Interviewer: What surface does the binder cover?

Designer: A stretch of loops and short helices on an AfsR/SARP family transcriptional regulator from an unclassified Streptomyces, possibly a single domain of it. The surface offers leucines, valines and tryptophans alongside charged residues and exposed backbone.

Interviewer: The target sequence is MGSNEPGSAAGLELRRGCGGYLLDVPSGRVDVHRFRRLFDQARAADRTDAERVLMLREALGLWRGEPLAGLAGAWVERTRHSWGQQRIEAVLAWSEAELRVGKPNGVIGMLDGLVAEHPLVEPLTVALMRALHAAGRSPEALACFADLQKRLVE

The starting minibinder, 85 residues long, is MTPEEEKEEIGRELKARDEEEEDPEDLEEEYALYALKLLRYLASEKKDPDETISFNEVARFVKKYLSEERMGAFFEVFQNLPIRQ

Modelled complex:
């Protein structure tokens, strides 16, 4: 089980490390670090699928709309792209874990939206197909696959 | 020092470092210090002491003072923050 570091002085300090100073901040204090920690923990080999589901749901819940909304610049665009890729990876891991614990209906809505946003990212469409099938909606899964085949041929 | 004076000091320090010709990688320790001061300032403004700090808040503050080139170097500090379990 993970735990939050309780901190004195709000748990924010500098520490001397082997190669210099370390910025010693609880991993849950800043949203992007909390996301990365939860995602990494969910991928650890010693986690059950139920634990992965809880960690990934929390990680994805940290997303509050477009990253860096209202900001512009080359660094901003590169960062937005990088985080978007990380979000997709987390959604795929989340959907897989939810299916393994028998809860396909909970992932279909988010996957449907992401496939619409990223129609050529095949793993998202495959994840949606698997969720639809697991939910007993095989005709919709077949339609989803057929639509993907048409997009890739064109 | 009042919160407003602390905010202004952090901004002034960031701007001063942005105007130096040093390699951004040579500023890693200073960026870590400024990141710490900024996080403490942002944390002090939260009504709930356990409320998370949004990366957007940090980026919005820093962008006012650092050039595009230095934004990446500064935020490498954030991506390499130690994890305390």

How do they fit together?

Designer: The binder's second helix lies along target Leu12, Leu14 and Leu23, and the following loop pairs with the backbone of target Arg29 and Asp31. Its third and fourth helices cover the region from target Leu68 to Trp75, and its tail reaches target Asp24. Every structure and binding effect here is predicted by computation, not measured. Each step makes substitutions in the template, the best binder so far, and is compared with it.

Interviewer: What does Glu29Asp+Arg60Met do?

Designer: The predicted effect is neutral, so the template stays. The shorter Asp29 loses touch with target Tyr21, while Met60 trades a hydrogen bond to the backbone of target Ala69 for contact with Leu71.

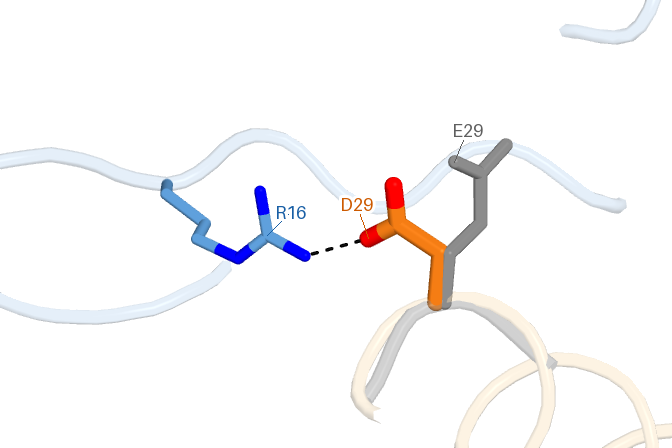
Glu29Asp near target Arg16, with the old binder overlaid on the new pose; in close-ups the old side chain is gray, the new one orange and the target blue. Only one of the repeated predictions is pictured each time, with dashes for its possible hydrogen bonds; only those that persist from model to model count as bonds in the text.

Interviewer: And Leu39Phe+Glu51Ala?

Designer: It scores far below the template, with no reliable binding arrangement predicted. Leu39 only grazes target Leu12, Val25 and Val30, and Glu51 is marginally near target Arg29. A phenyl ring may crowd that space, but either substitution could be responsible.

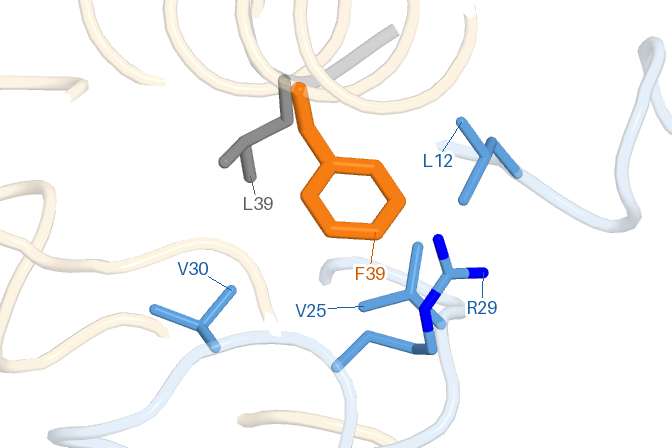
Leu39Phe with target Leu12, Val25, Arg29 and Val30.

Interviewer: What about Arg84Trp, in the tail?

Designer: It scores about level and is not kept. Arginine forms a salt bridge with target Asp24 but sits near the like charge of target Arg15. Tryptophan gives up both and rests against target Leu22 and Asp24, so gains and losses may cancel.

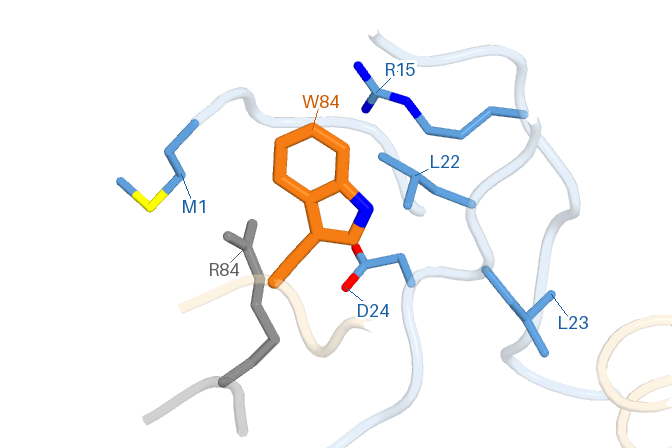
Arg84Trp near target Arg15, Leu22, Leu23 and Asp24, with the old binder overlaid on the new pose.

Interviewer: How does Lys63Tyr fare?

Designer: The predicted effect is positive, and this becomes the template. Like lysine, tyrosine touches target Leu71 and hydrogen-bonds to the backbone of Ala72, but it also reaches Val76. A broad ring with a polar tip probably suits this mix of nonpolar surface and exposed backbone.

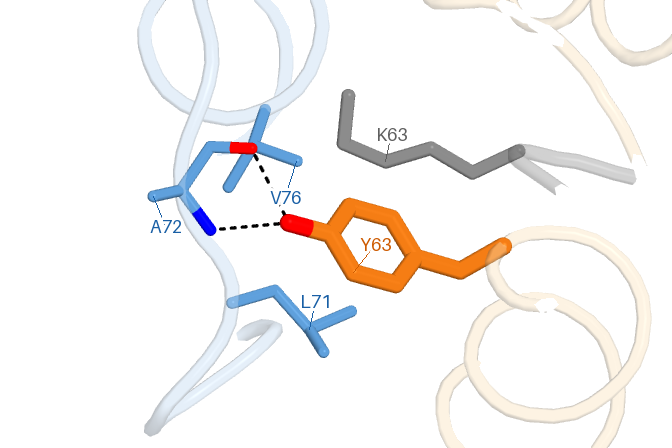
Lys63Tyr with target Leu71, Ala72 and Val76.

Interviewer: Take Glu29Trp+Ile53Gln+Pro82Leu.

Designer: That scores far below the template, and the predicted placement is unreliable. In the template, binder Glu29 and Pro82 make little contact, whereas Ile53 pairs its backbone with target Arg29 and Asp31 and leans on Arg29 and Val30. A polar glutamine there is a suspect, though not isolated.

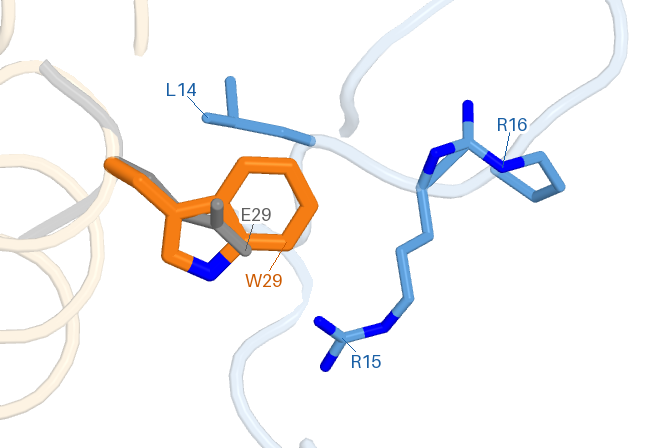
Glu29Trp near target Leu14, Arg15 and Arg16, with the variant overlaid on the earlier pose.

Interviewer: What happens with Ala43Met+Tyr63Lys+Met71Phe?

Designer: The predicted effect is negative. Met43 gains contact with target Leu12 and Arg29, and Phe71 meets target Trp75 as methionine does. Restoring lysine, however, forfeits target Val76, a plausible cost given the earlier result at binder position 63.

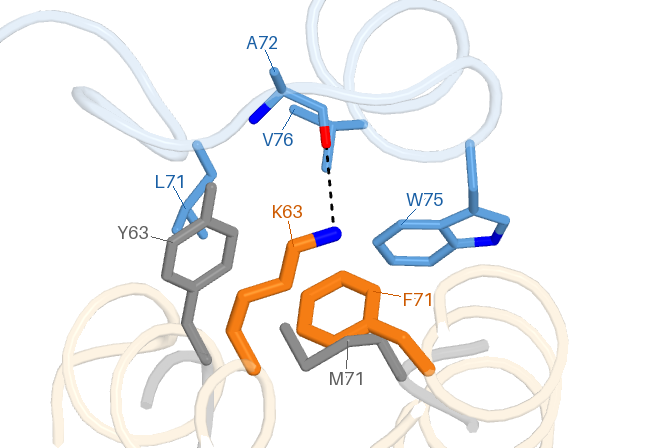
Tyr63Lys and Met71Phe with target Leu71, Ala72, Trp75 and Val76.

Interviewer: And Ala32Val+Glu51Leu+Arg60Tyr?

Designer: There is no clear predicted change, and the template stands. Val32 remains at the fringe of target Tyr21. Leu51 keeps the hydrogen bond to target Arg29, which uses the binder's backbone and so needs no glutamate. Tyr60 still bonds to target Ala69 and adds Leu68 and Leu71, without evident net benefit.

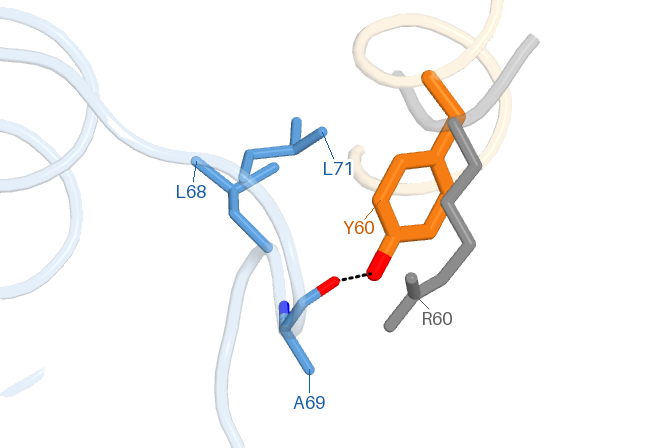
Arg60Tyr with target Leu68, Ala69 and Leu71.

Interviewer: What does Pro82Val do?

Designer: It scores about even and is left out. Proline only skims target Leu22 and Leu23. Valine settles against Leu22 and, having a backbone NH that proline lacks, pairs with the backbone of Leu23. These contacts leave the lack of improvement unexplained.

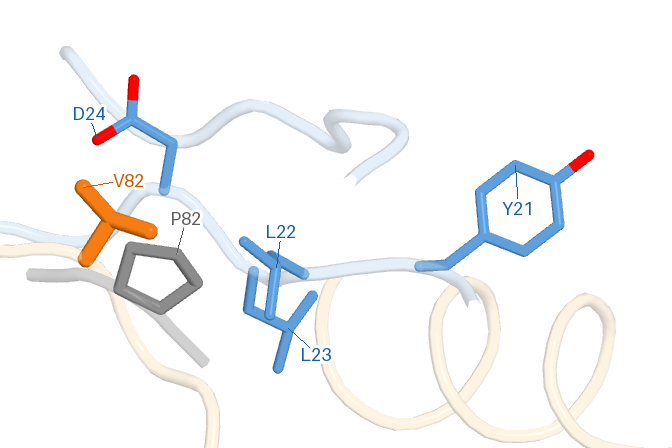
Pro82Val beside target Tyr21, Leu22, Leu23 and Asp24.

Interviewer: How about Ile53Arg+Phe78Ser+Leu81Ile?

Designer: The predicted effect is strongly negative, with no dependable placement. Binder Ile53 and Phe78 both cover target Val30, and Phe78 also touches target His33, while Leu81 has no lasting contact. Stripping that nonpolar cover and putting a positive charge near target Arg29 could both hurt.

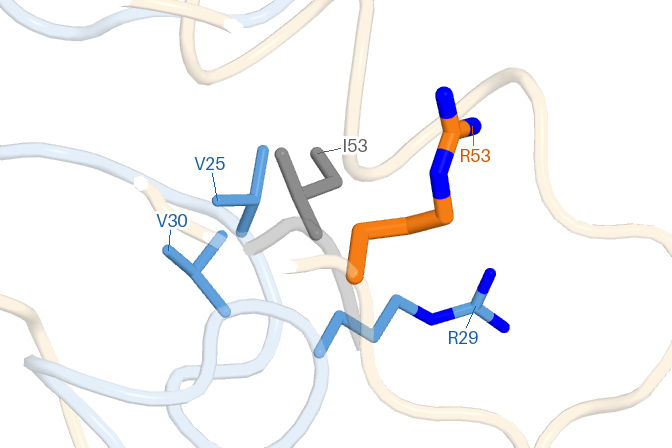
Ile53Arg with target Val25, Arg29 and Val30.

Interviewer: And Ala35Leu+Thr52Ile+Leu81Ala?

Designer: It scores on a par with the template, which is retained. Leu35 and Ala81 each pick up target Leu23. Binder position 52 shifts from target Arg29 and Asp31 to Val30, Asp31 and Arg34. The added contact brings no clear predicted gain.

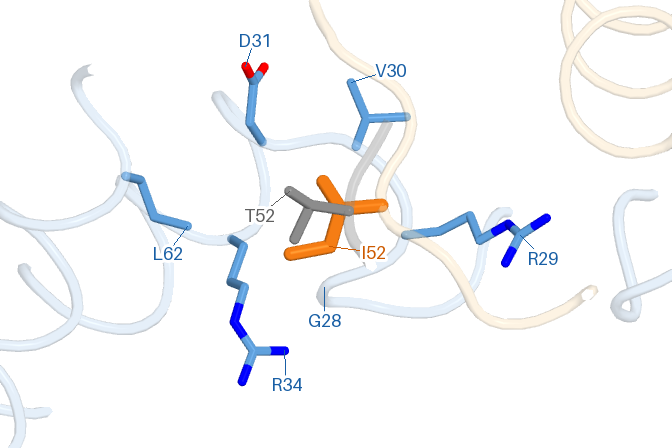
Thr52Ile with target Arg29, Val30, Asp31 and Arg34.

Interviewer: What comes of Ala43Ile+Arg60Glu+Tyr63Lys?

Designer: It scores below the template. Ile43 reaches target Leu12, Val25 and Arg29, but Glu60 loses the bond to target Ala69, and Lys63 keeps only Leu71. Binder Phe55 and Glu68 also lose contacts with target Trp75. A looser hold on that side is a likely explanation.

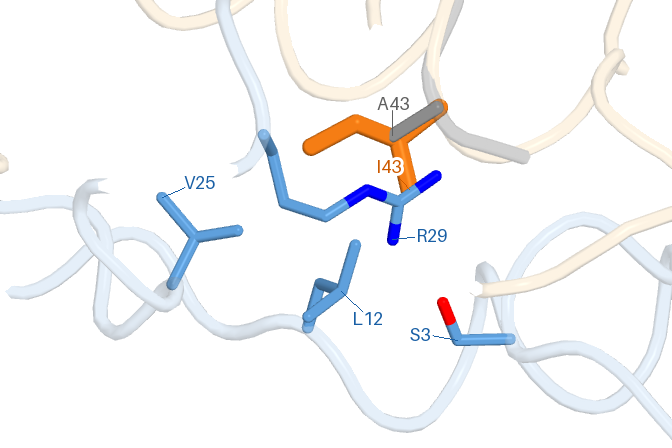
Ala43Ile near target Leu12, Val25 and Arg29, with the old binder overlaid on the new pose.

Interviewer: Consider Asp50Glu+Glu51His+Ile53Pro.

Designer: Its predicted effect is heavily negative. Glu50 gains a salt bridge with target Arg29, but His51 loses its backbone bond to that residue, and Pro53 no longer pairs with target Arg29 and Asp31. Proline cannot donate a backbone hydrogen bond, which probably matters, although the substitutions come together.

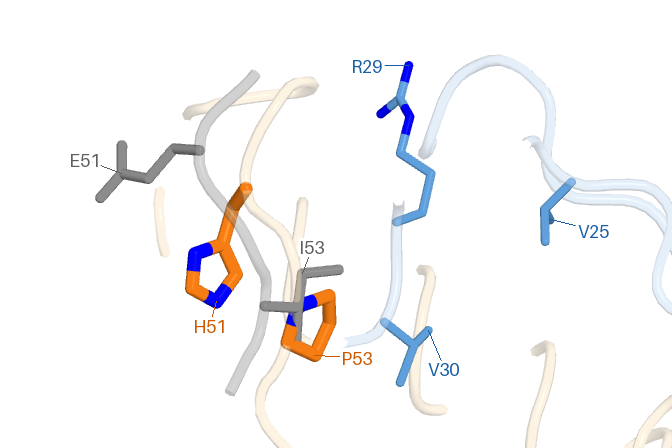
Ile53Pro and Glu51His with target Val25, Arg29 and Val30.

Interviewer: What about Ser54Thr+Ile83Leu?

Designer: This scores above the template and replaces it. Thr54, with its extra methyl group, rests on target Asp31, which serine hardly reaches. Leu83 keeps target Ser27 and His33 and adds Val25 and Val30. Both seem to improve the fit, and the credit cannot be divided.

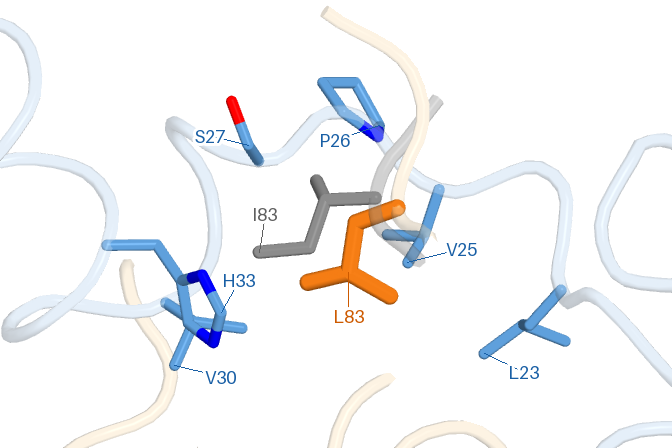
Ile83Leu with target Val25, Ser27, Val30 and His33.

Interviewer: And Glu6Asp+Arg40Gln+Leu81Ile?

Designer: The predicted effect is neutral, so none is carried forward. Binder position 6 has no stable contact either way. Gln40 lets go of target Leu12 and Leu14, while Ile81 gains target Tyr21 and Leu23 and a backbone bond to His33, perhaps in compensation.

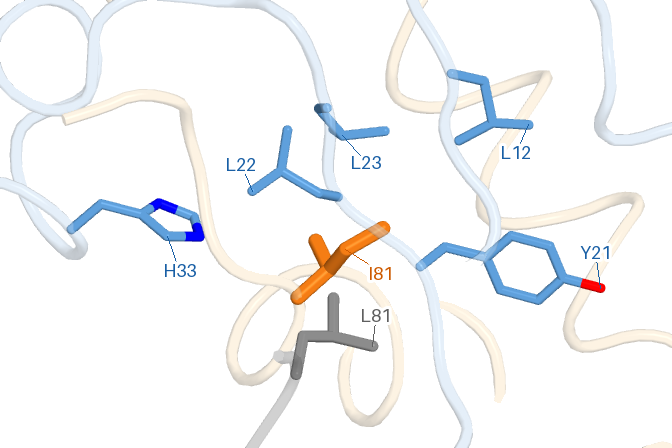
Leu81Ile with target Tyr21, Leu23 and His33.

Interviewer: How does Met71Trp+Pro82Tyr do?

Designer: It scores far below the template. Tyr82 extends from proline's contact with target Leu22 to Cys18, Gly20 and Tyr21, adding hydrogen bonds, and Trp71 still meets target Trp75. But the binder shifts, and its Glu68 stops resting against target Gly73, Ala74 and Trp75. Either large ring might be displacing it.

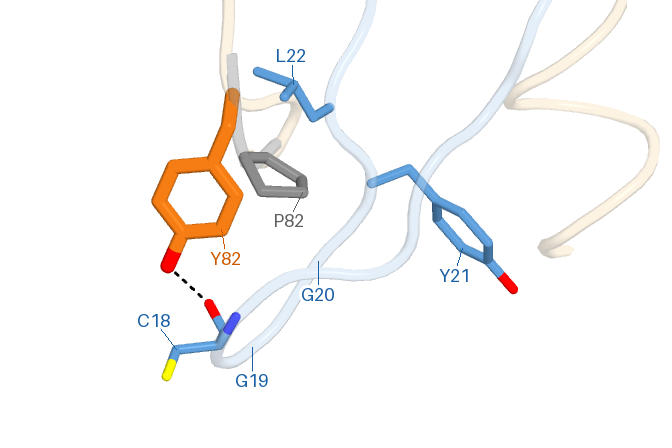
Pro82Tyr with target Cys18, Gly20, Tyr21 and Leu22.

Interviewer: What does Leu36Val+Met71Tyr give?

Designer: A negative predicted effect, with the binder again shifting. Leu36 spans target Leu14, Tyr21, Leu22 and Leu23, whereas the shorter valine keeps only Leu23 and picks up Glu13. Tyr71 stays against target Trp75. Lost nonpolar contact, the bulkier ring or both may be responsible.

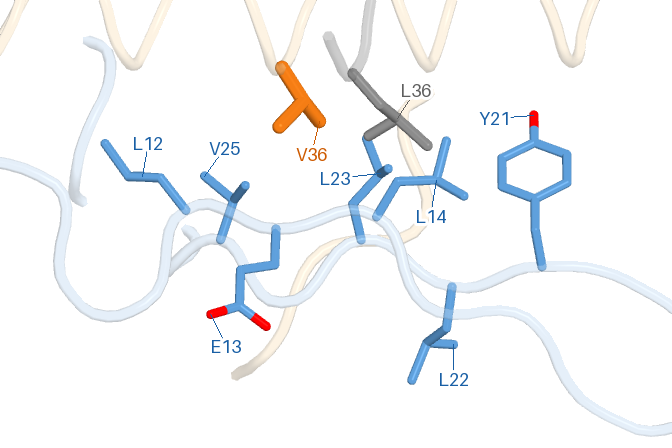
Leu36Val with target Glu13, Leu14, Tyr21, Leu22 and Leu23.

Interviewer: And Ile53Asn by itself?

Designer: The predicted effect is strongly negative, and no trustworthy complex emerges. Asparagine could in principle make the same backbone bonds to target Arg29 and Asp31, so the side chain evidently matters. I infer that a branched, nonpolar residue holds this loop in shape for pairing, which fits the results with glutamine, arginine and proline too.

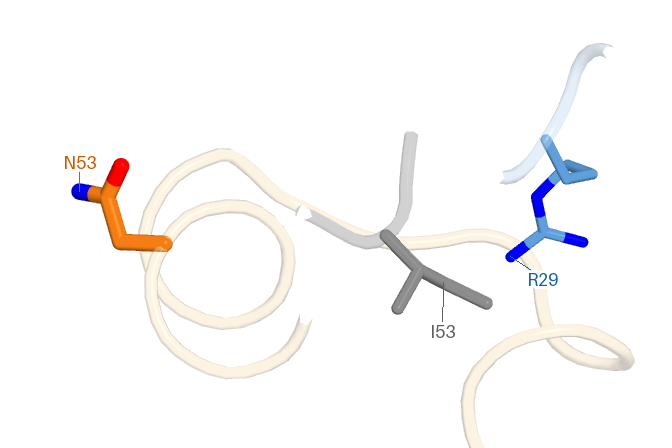
Ile53Asn near target Arg29, with the variant overlaid on the earlier pose.

Interviewer: What about Leu39Val+Ala43Leu+Thr52Ile?

Designer: It scores above the template and takes its place. Binder position 39 moves from target Val30 to Leu23. Leu43 reaches target Val25 and Arg29, where alanine makes little contact, and Ile52 adds target Asp31 to Arg29. Nonpolar side chains may fit well along that arginine's carbon stem. Still, Thr52Ile and larger residues at 43 also appear in steps with no gain, so the credit belongs to the combination.

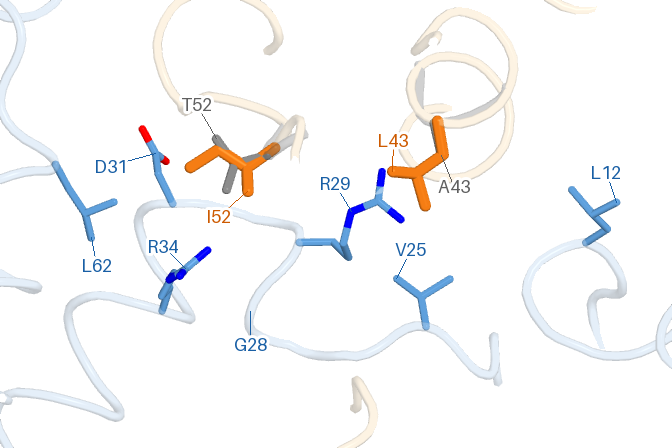
Thr52Ile and Ala43Leu with target Val25, Arg29 and Asp31.

Interviewer: And Asn56His+Arg60Met+Phe78Tyr?

Designer: It scores about the same, so the template holds. His56 and Met60 give up hydrogen bonds to the backbone of target Leu68 and Ala69, yet still touch Leu68 and Leu71 respectively. Tyr78 preserves phenylalanine's contacts with target Val30, Val32 and His33.

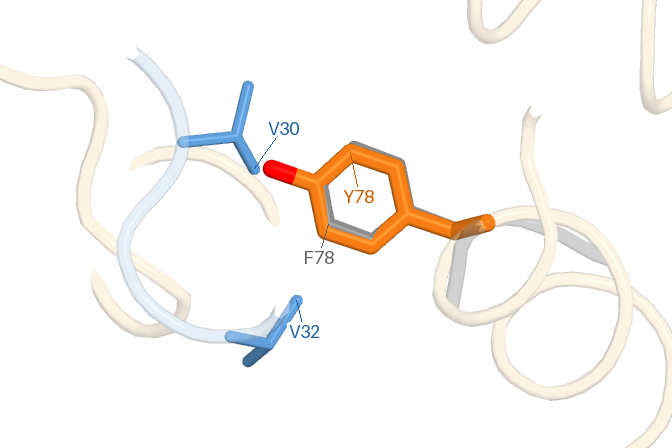
Phe78Tyr with target Val30 and Val32.

Interviewer: Which design is best overall?

Designer: The one carrying Leu39Val+Ala43Leu+Thr52Ile+Ser54Thr+Lys63Tyr+Ile83Leu. It scores far above the start, with a confidently predicted interface.

Its sequence is MTPEEEKEEIGRELKARDEEEEDPEDLEEEYALYALKLVRYLLSEKKDPDEIITFNEVARFVYKYLSEERMGAFFEVFQNLPLRQ

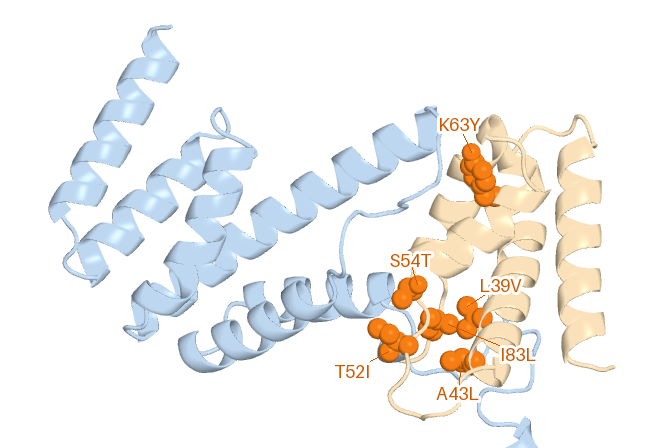
The final complex, with the target pale blue, the binder pale orange and side chains that differ from the start as orange spheres.

Interviewer: So what does this target want from a binder?

Designer: The predictions favor isoleucine at binder position 53, pairing with the backbone of target Arg29 and Asp31, and tyrosine at 63, beside target Leu71 and Ala72. Those choices have the clearest support. In combination, they also favor Val39, Leu43, Ile52, Thr54 and Leu83, mostly nonpolar side chains around target Leu23 to His33.

The modelled interface further relies on binder Leu36 against target Leu14 and Tyr21, a ring at 78 over target Val30 and Val32, and Phe55, Glu68, Met71 and Phe75 around target Trp75, though none is varied alone. Binder positions 60 and 84 appear more tolerant.

The predictions argue against a polar residue or proline at binder position 53, and against lysine at 63. Aromatic rings at 39 or 71 deserve caution, since they appear only in lower-scoring combinations. Extra contacts are a poor bargain when they come with a disturbed backbone pairing or a looser hold around target Trp75.